The target is a carrier domain-containing protein, and the sequence used here may cover just one of its domains. The site is a largely helical surface that mixes small hydrophobic residues with charged ones, and the binder is a nanobody (VHH).

Target sequence: MTTSTDLSHDRIKAVVVAALADVLDEPLADTGDDIRLFDDLNLDSTSVLGLLMNLEDSLRMEVDPDSLEQDHLATIGSLTEFVAATLRNG

Starting nanobody: EVQLVESGGGLVQPGGSLRLSCAASGFTFSKSSMSWVRQAPGKGLEWVADIIYGGNPTYYVDSVKGRFTISRDNAKKSLYLQMNSLRAEDTAVYYCARGIPVRSDLEGFDHRGQGTLVTVSS

Co-folded model of the target and the binder:
């Protein structure tokens, strides 16, 4: 039995990267898993809600904002894993 | 309201080709990842292909790789599936759907349009 969470990390990451590029209003120069959202990409903390809305819309998922922690928003990799875990639990 | 209308199905011989179209409205098409799914008679839904918004990466189920090509035209709010080298096992109702298959049960693809029937028969 294969679940949607068996989709490769790369497919979920592609959506995360697209959502980040959309809220930053620019293409991303580097999309490695260790790229930090705030320090490397200069994500504005006020854009986090817009980011979540783009992810919810693109993946048709629901994110409880109270479940989102700062460790989830550390890097592209940690956000990708948070999204993957959210989809497995939904 | 979200609407997806599929077209282009028909009866075709094995080895033949069809091009399916999907007209979309009621959402920001250019920011949406899109999928084709299919349902063979008496079977459940099977994901076929998807296309991610932004850079437009595409993905396919193994059974159609090299034969099917998903594409989109954001200006026309349209999604396409070019199907070549068709086989009897491709017979199904084909639906376009908003989203990608991140859940195993495909319940996130609740409904789509009414679908377009592809019958591959000699």
């Amino acid at each position: 039995m294969t679940t949607s969470t068996d989709l490769s990390h790369d497919r979920i990451k592609a959506v995360v990267v697209a959502a980040l590029a959309d809220v930053l209003d620019e293409p991303l120069a580097d999309t490695g898993d260790d790229i930090r959202l705030f320090d490397d990409l200069n994500l504005d903390s006020t854009s986090v809600l817009g980011l979540l809305m783009n992810l919810e819309d693109s993946l048709r998922m629901e994110v409880d904002p109270d479940s989102l922690e700062q460790d989830h928003l550390a890097t592209i990799g940690s956000l990708t894993e948070f999204v993957a875990a959210t989809l497995r639990n939904g | 309201e979200v609407q997806l209308v599929e077209s282009g199905g028909g009866l075709v011989q094995p080895g033949g080709s069809l091009r399916l179209s999907c007209a979309a409205s009621g959402f920001t098409f250019s920011k949406s990842s899109m999928s084709w799914v299919r349902q063979a008679p008496g079977k459940g839904l099977e994901w076929v292909a998807d296309i991610i918004y932004g850079g437009n990466p595409t993905y396919y189920v193994d059974s159609v790789k090299g034969r099917f090509t998903i594409s989109r035209d954001n200006a026309k709010k349209s999604l396409y599936l070019q199907m070549n080298s068709l086989r009897a096992e491709d017979t199904a109702v084909y639906y376009c759907a908003r989203g990608i298959p991140v859940r195993s049960d495909l319940e996130g693809f609740d409904h789509r349009g009414q679908g377009t029937l592809v019958t591959v028969s000699s």

All structures and effects on binding described here come from computation rather than experiment. Numbering is sequential along each chain and follows no antibody scheme.

In the starting model, the nanobody's K31 in CDR1 pairs with target D22, while its W47, D50 and Y59 gather around target R11. In CDR2, I52 lies against target A14 and V15, and Y53 against target A18 and S58. CDR3 reaches target L59, R60 and L87. Each mutant is made from, and compared with, the best design so far, called the reference.

## Mutant 1: S33L and I100W

S33L in CDR1 and I100W in CDR3 are together predicted to be damaging. In the reference, S33 only grazes target V15 and S58, and I100 rests on target L59. Both replacements are larger and may crowd this patch, but the mutant cannot be placed reliably on the target, and neither edit can be blamed alone. The starting design remains the reference.

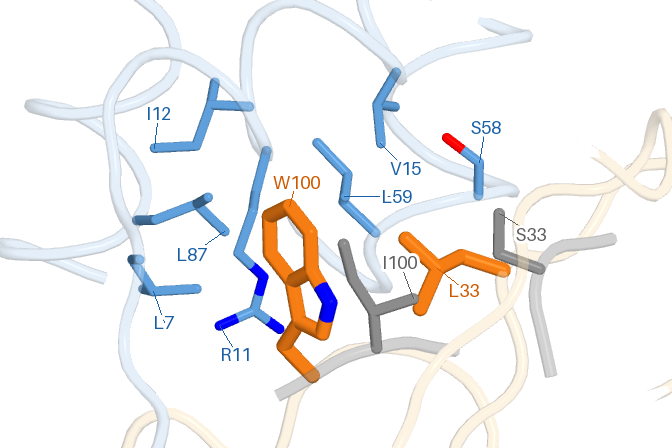
I100W and S33L near target R11, V15, S58 and L59, with old side chains in gray, new ones in orange and target residues in blue. Only one of the repeated predictions is pictured each time, with dashes for its possible hydrogen bonds; some don't hold up in repeat predictions, and the text doesn't count them.

## Mutant 2: D50F

With D50F in CDR2, predicted binding is weaker. D50 forms a salt bridge with target R11, which phenylalanine cannot do, and no convincing bound arrangement emerges for the mutant. Losing the charge partner is a likely cause, perhaps compounded by the bulk of the ring. The edit is dropped.

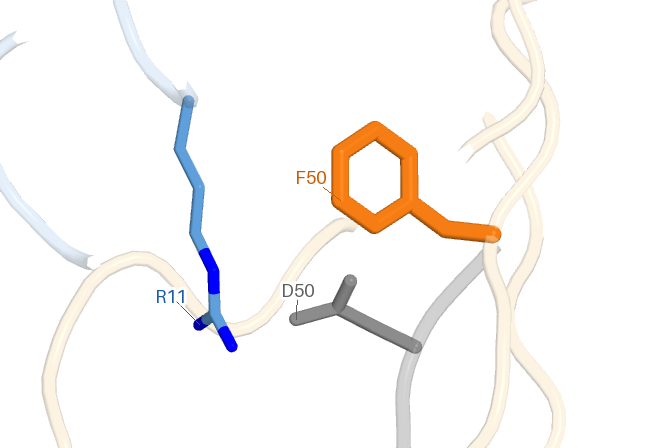
D50F beside target R11.

## Mutant 3: I52N and S104Y

Combining I52N in CDR2 with S104Y in CDR3 is predicted to destabilize the complex. I52 covers target A14 and V15, a nonpolar surface that offers an asparagine amide little to bond with. S104 makes only a glancing contact with target S4. The mutant's position is uncertain, so the loss could reflect poorer hydrophobic packing, the added tyrosine or both. Neither edit is kept.

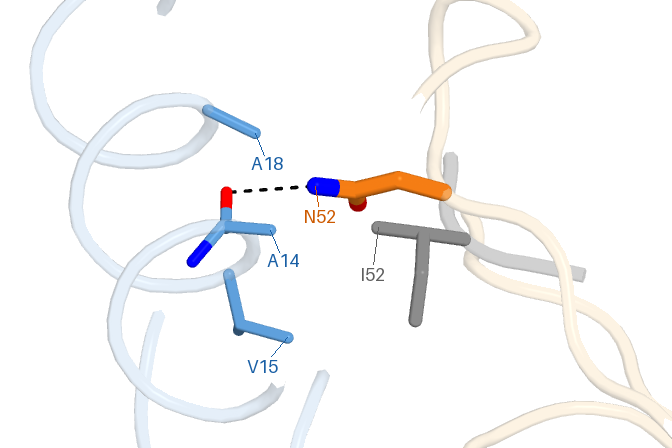
I52N with target A14, V15 and A18.

## Mutant 4: Y59R and S104H

The predicted effect of Y59R in CDR2 with S104H in CDR3 is negative. The ring of Y59 lies against target R11, so an arginine here would bring two positive charges together. That repulsion is plausible but unconfirmed, because the mutant has no dependable model and also changes S104 at the edge of the interface. The reference is unchanged.

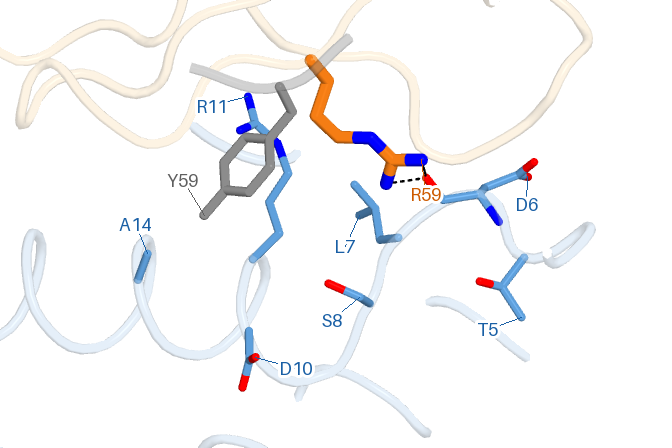
Y59R facing target L7, D10, R11 and A14.

## Mutant 5: Y53W and P101V

Y53W in CDR2 and P101V in CDR3 are predicted to be tolerated, leaving binding about the same. Y53 hydrogen bonds to the backbone of target A18 and A19. Tryptophan gives up those bonds, but spreads across target A18, A19, D22 and S58 and hydrogen bonds to that serine. V101 makes a backbone hydrogen bond to target R11, which P101 hardly contacts in this reference. The gains and losses appear to cancel, and the edits are not carried forward.

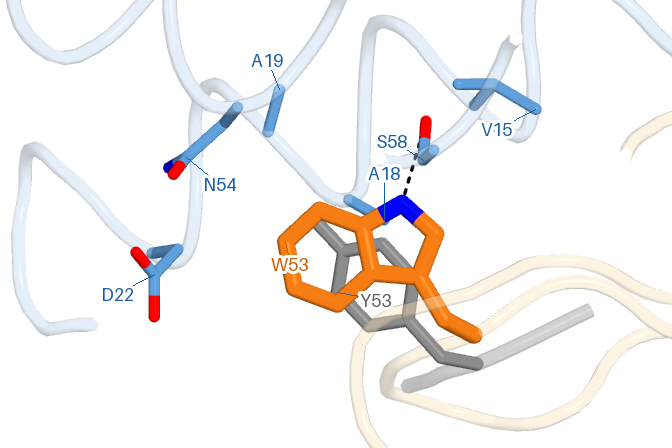
Y53W among target A18, A19, D22 and S58.

## Mutant 6: I100V and G108D

I100V and G108D, both in CDR3, are predicted to stabilize the complex greatly. Where I100 contacts target L59, the valine, one carbon smaller, contacts both V15 and L59 and forms a main-chain hydrogen bond with the backbone of target S58. Position 108 has no lasting target contact as either glycine or aspartate. Nearby, binder F109 gains packing against target R60 and binder H111 gains a hydrogen bond to it, while binder Y53 loses its bond to target A19.

The smaller side chain may let the loop sit closer, and the aspartate may alter the loop's shape or charge, but the two contributions cannot be separated. Both edits enter the new reference.

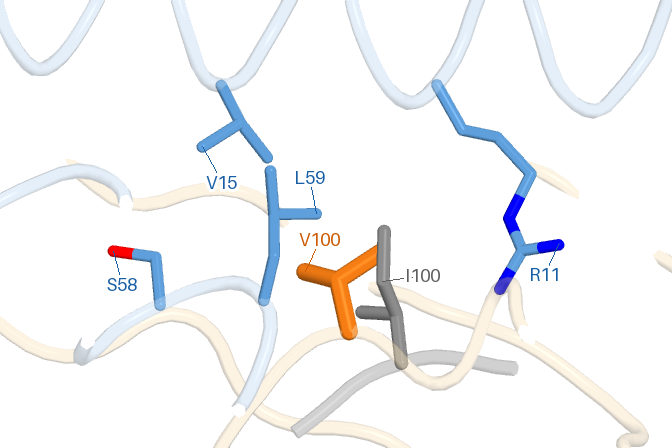
I100V with target V15, S58 and L59.

## Mutant 7: I52Q and R103Q

The mutant carrying I52Q in CDR2 and R103Q in CDR3 is expected to be a much weaker binder. In the reference, I52 sits on target A14, while R103 lies along target L87 and hydrogen bonds to the backbone of target G90. The new contacts cannot be read with confidence. As with I52N, an amide may be a poor match for a nonpolar patch, although a second edit clouds both cases. The pair is discarded.

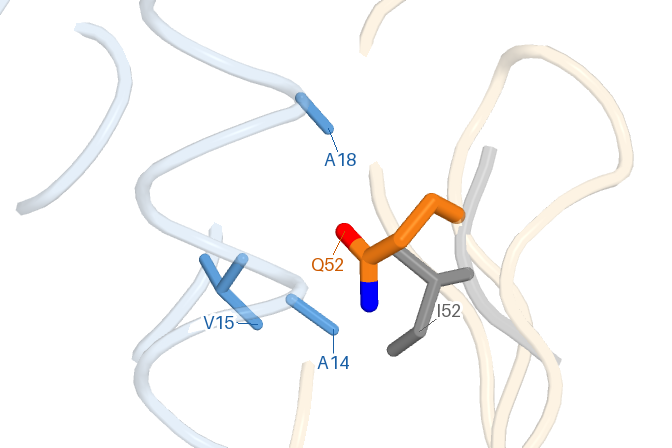
I52Q next to target A14, V15 and A18.

## Mutant 8: D50Y and R98Y

Predicted binding is far weaker with D50Y in CDR2 and R98Y in CDR3. The edits remove the binder's half of two salt bridges, D50 with target R11 and R98 with target D57. R98 also sits near the like charge of target R60, but any relief from removing it is evidently outweighed. The mutant finds no well-defined binding position, and the reference stands.

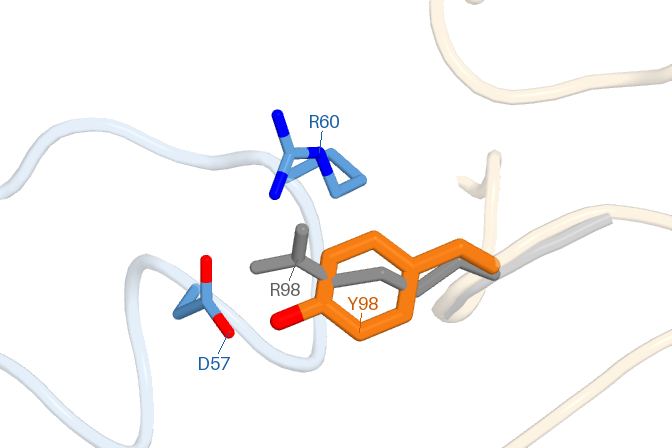
R98Y near target D57 and R60, with the mutant laid onto the reference's pose.

## Mutant 9: V102K

V102K in CDR3 is predicted to be severely damaging. V102 nestles among target I12, L59 and L87, all hydrophobic. Lysine would have to shed water from its charged tip to enter this patch, or else push the loop away. Either could explain why no reliable complex is modelled, and valine is retained.

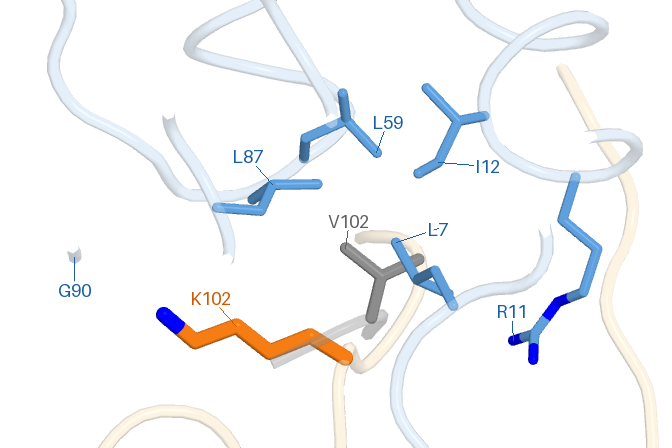
V102K among target R11, I12, L59 and L87.

## Mutant 10: R103Y

R103Y in CDR3 is predicted to be advantageous. The arginine contacts target L87 and hydrogen bonds to the backbone of G90, the last residue of the target chain. Tyrosine trades that bond for wider packing against target S8, L87 and R88. Its neighbor V102 gains contact with target S8 and loses it with L87.

A flat, uncharged ring probably suits this surface, since it can span two helices without placing a positive charge beside target R88. This mutant becomes the reference.

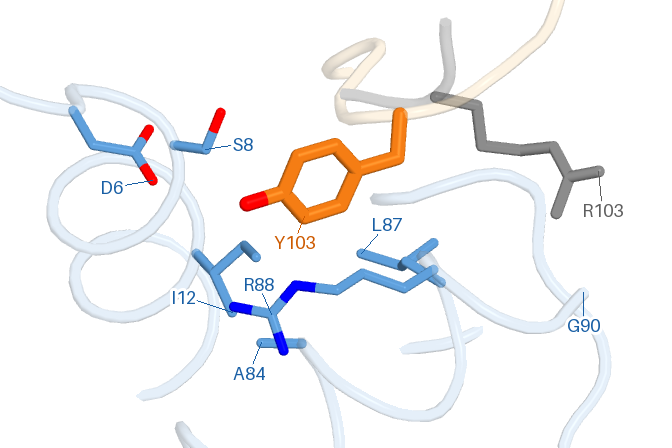
R103Y with target S8, L87, R88 and G90.

## Mutant 11: P101E

For P101E in CDR3, the predicted effect is strongly negative. In the current reference, the backbone of P101 hydrogen bonds to target R11. Glutamate might seem a natural partner for that arginine, yet the mutant yields no trustworthy bound structure. Valine was tolerated here alongside Y53W, on an earlier reference, so the charge or length of glutamate is a likelier problem than the loss of proline itself. P101 stays.

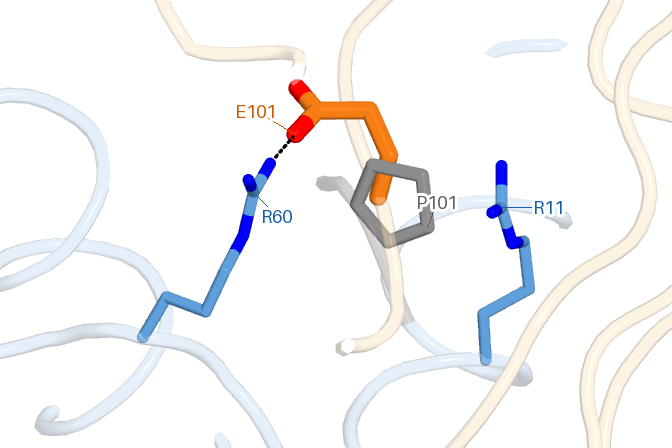
P101E with target R11 and R60.

## Mutant 12: Y53K

With Y53K in CDR2, predicted binding is stronger. Y53 leans on target A18 and D22 and hydrogen bonds to the A18 backbone. Lysine keeps the packing on A18, forms a salt bridge with D22 and hydrogen bonds to target N54. It seems well matched to a spot where a nonpolar surface meets an acidic rim, offering a hydrocarbon stem to one and a charged tip to the other. Y53K joins the reference.

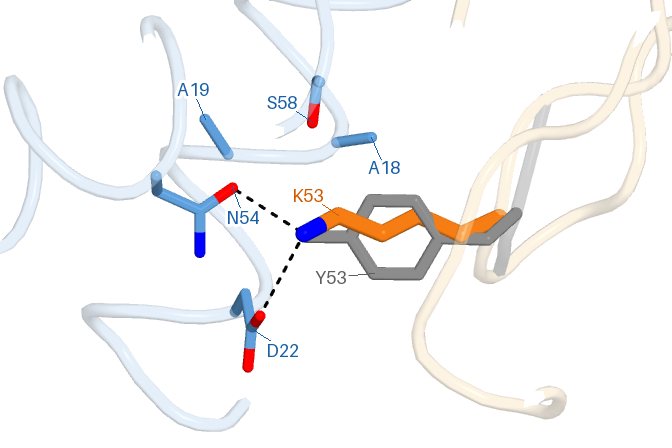
Y53K facing target A18, D22 and N54.

## Mutant 13: D50E

D50E in CDR2 is predicted to destabilize the complex greatly. Glutamate preserves the salt bridge with target R11 and also packs against it, so the losses appear elsewhere. Binder Y59 leaves target L7, though it gains a hydrogen bond to the backbone of target D10. Target R60 loses both its packing with binder F109 and its salt bridge with binder D110.

One extra methylene may shift the whole nanobody enough to loosen distant contacts, which suggests that length matters here as well as charge. Aspartate is kept.

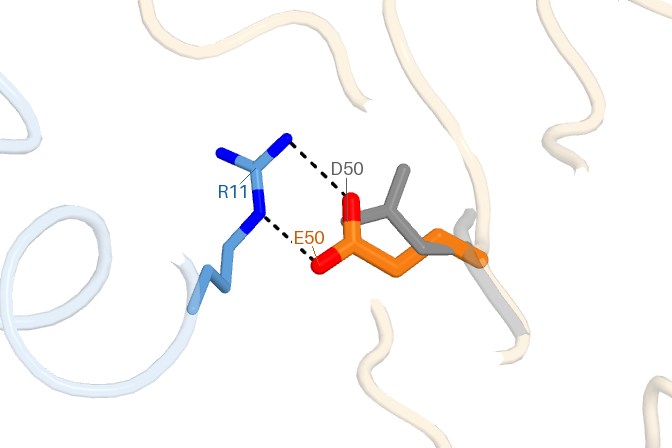
D50E next to target R11.

## Mutant 14: Y59G

Y59G in CDR2 is expected to give a much weaker binder. In the reference, Y59 covers target L7, D10, R11 and A14 along one face of a helix. Glycine has no side chain to supply that packing and makes the backbone more flexible, which probably explains why the mutant has no clear placement. The edit is set aside.

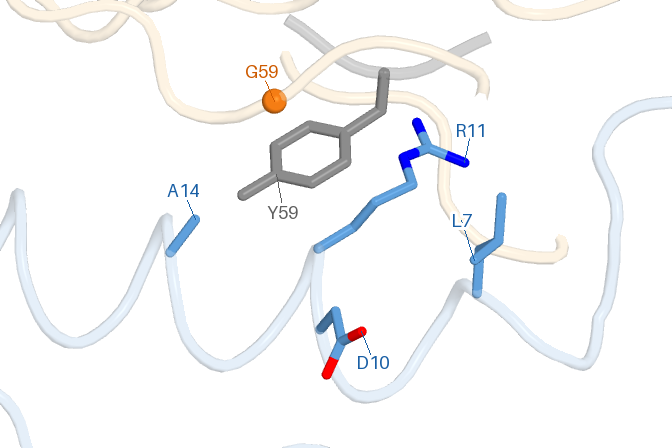
Y59G with target L7, D10, R11 and A14.

## Mutant 15: V102L

The predicted effect of V102L in CDR3 is negative. Valine contacts target S8, R11 and I12, whereas leucine leaves S8, keeps the other two and reaches target L59 and L87. Binder R98 gains a salt bridge with target D57, but binder Y103 loses its contact with target R88. The larger side chain may unsettle the adjacent tyrosine, though the contacts alone do not clearly explain the decline. The reference keeps V102.

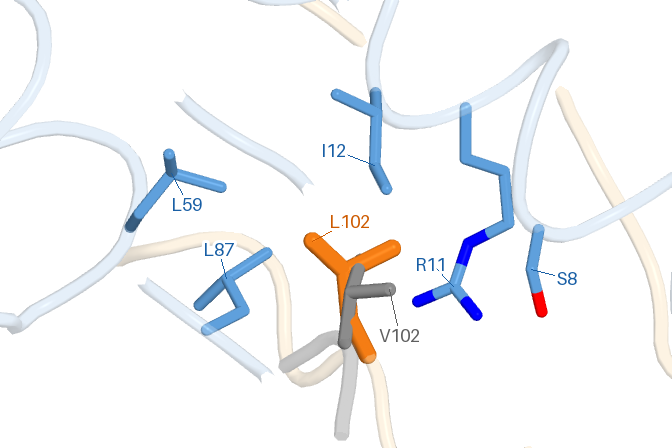
V102L among target S8, R11, I12, L59 and L87.

## Mutant 16: K53R

K53R in CDR2 is predicted to be damaging. Arginine reproduces the lysine's packing on target A18, salt bridge with D22 and hydrogen bond to N54, and adds packing against D22. The only contact lost is elsewhere, the hydrogen bond from binder H111 to target R60. The local contacts do not account for the result, and lysine remains in place.

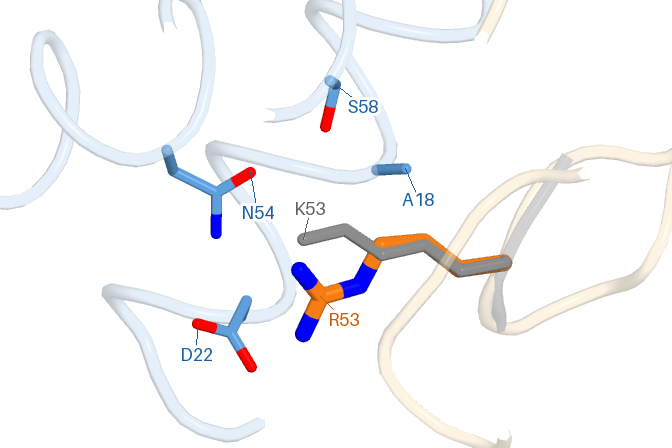
K53R near target A18, D22 and N54.

## Mutant 17: D50Y and S104A

Pairing D50Y in CDR2 with S104A in CDR3 makes predicted binding much weaker. S104 only brushes target L59, while D50 supplies the salt bridge to target R11. No credible bound arrangement is found. Given the result for D50F alone, the aromatic ring at position 50 is the likelier cause, although S104A is not tested separately. Neither edit is adopted.

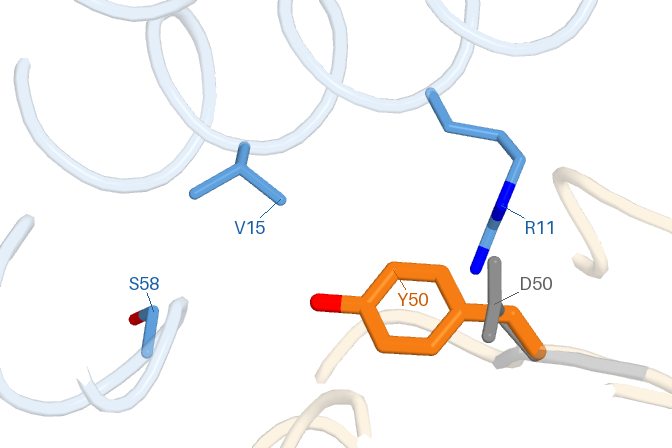
D50Y near target R11, V15 and S58, with the mutant superimposed on the reference's pose.

## Mutant 18: G99E and Y103I

G99E and Y103I, both in CDR3, are predicted to be highly damaging. G99 lies just within reach of target S58 and R60, where there may be little room for a side chain. Isoleucine at 103 may also fail to span target S8, L87 and R88 as the tyrosine does. The modelled complex is too uncertain to distinguish these explanations, and the reference holds.

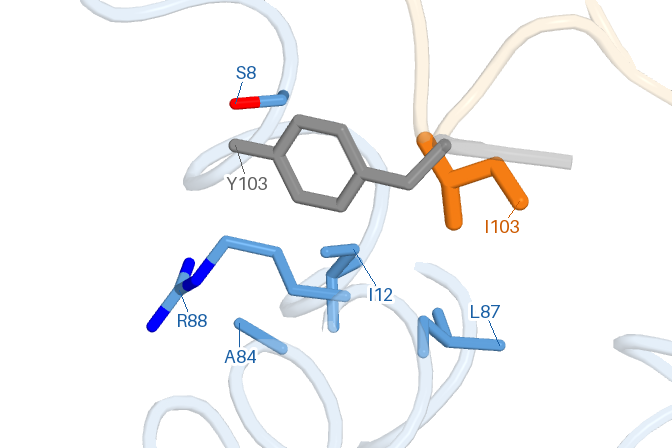
Y103I with target S8, L87 and R88.

## Mutant 19: R98K and V102I

With R98K and V102I in CDR3, predicted binding is essentially unchanged. In this reference, R98 sits near the like charge of target R60, whereas K98 forms a salt bridge with target D57. I102 keeps contact with target R11 and I12 and exchanges S8 for L59 and L87, much as leucine does. Binder H111 loses its hydrogen bond to target R60. The edits could each be neutral or could offset one another, and they are not carried forward.

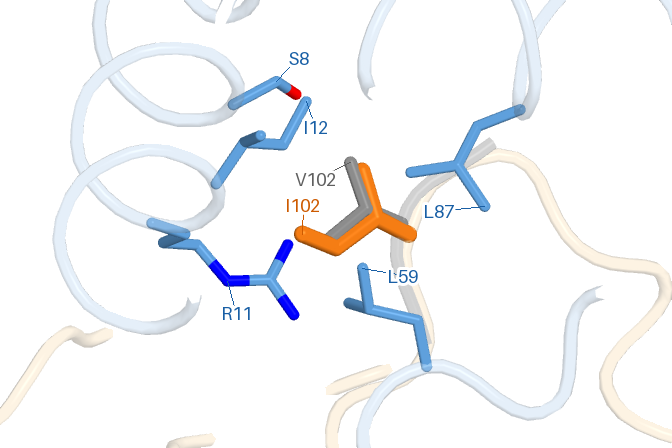
V102I among target S8, R11, I12, L59 and L87.

## The final design

The best design is mutant 12, which differs from the start by Y53K, I100V, R103Y and G108D. It is expected to be a much stronger binder than the starting nanobody, and its interface is modelled with confidence.

Final nanobody: EVQLVESGGGLVQPGGSLRLSCAASGFTFSKSSMSWVRQAPGKGLEWVADIIKGGNPTYYVDSVKGRFTISRDNAKKSLYLQMNSLRAEDTAVYYCARGVPVYSDLEDFDHRGQGTLVTVSS

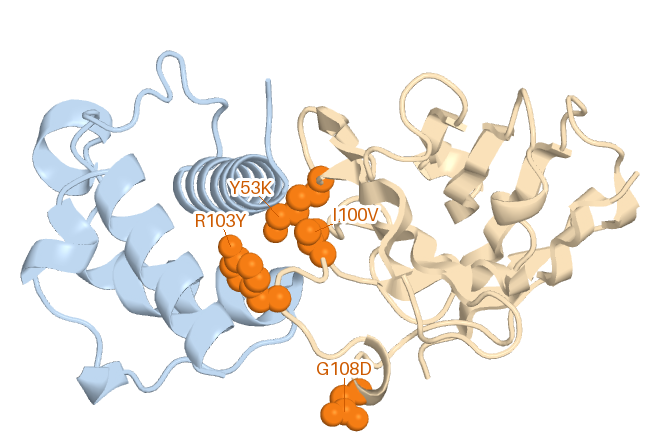
The whole final complex, with the target in pale blue, the nanobody in pale orange and the side chains that differ from the start as orange spheres.

## What the predictions favor

Around target R11, the predictions favor a short acid flanked by aromatic rings: binder D50 for the salt bridge, with framework W47 and CDR2 Y59 for packing. Next to these, a hydrophobic residue at binder position 52 appears to suit target A14 and V15. Lysine is the preferred residue tried at position 53, where it joins binder K31 in pairing with target D22.

In CDR3, the predictions favor compact nonpolar side chains at positions 100 to 102, against target I12, V15 and L59, with backbone hydrogen bonds to target S58 and R11. The support for V100 comes jointly with D108. Tyrosine at 103 extends the packing to target L87 and R88, and binder F109, D110 and H111 engage target R60.

The clearest things to avoid are charges like those of P101E and V102K, an aromatic or longer residue at 50, and loss of the ring at 59. Amides at 52 and added bulk at 33, 99 or 100 also look unfavorable, though that evidence comes only from paired edits. Even conservative enlargements deserve caution, since D50E, V102L and K53R all keep their main local contacts and are still predicted to weaken binding.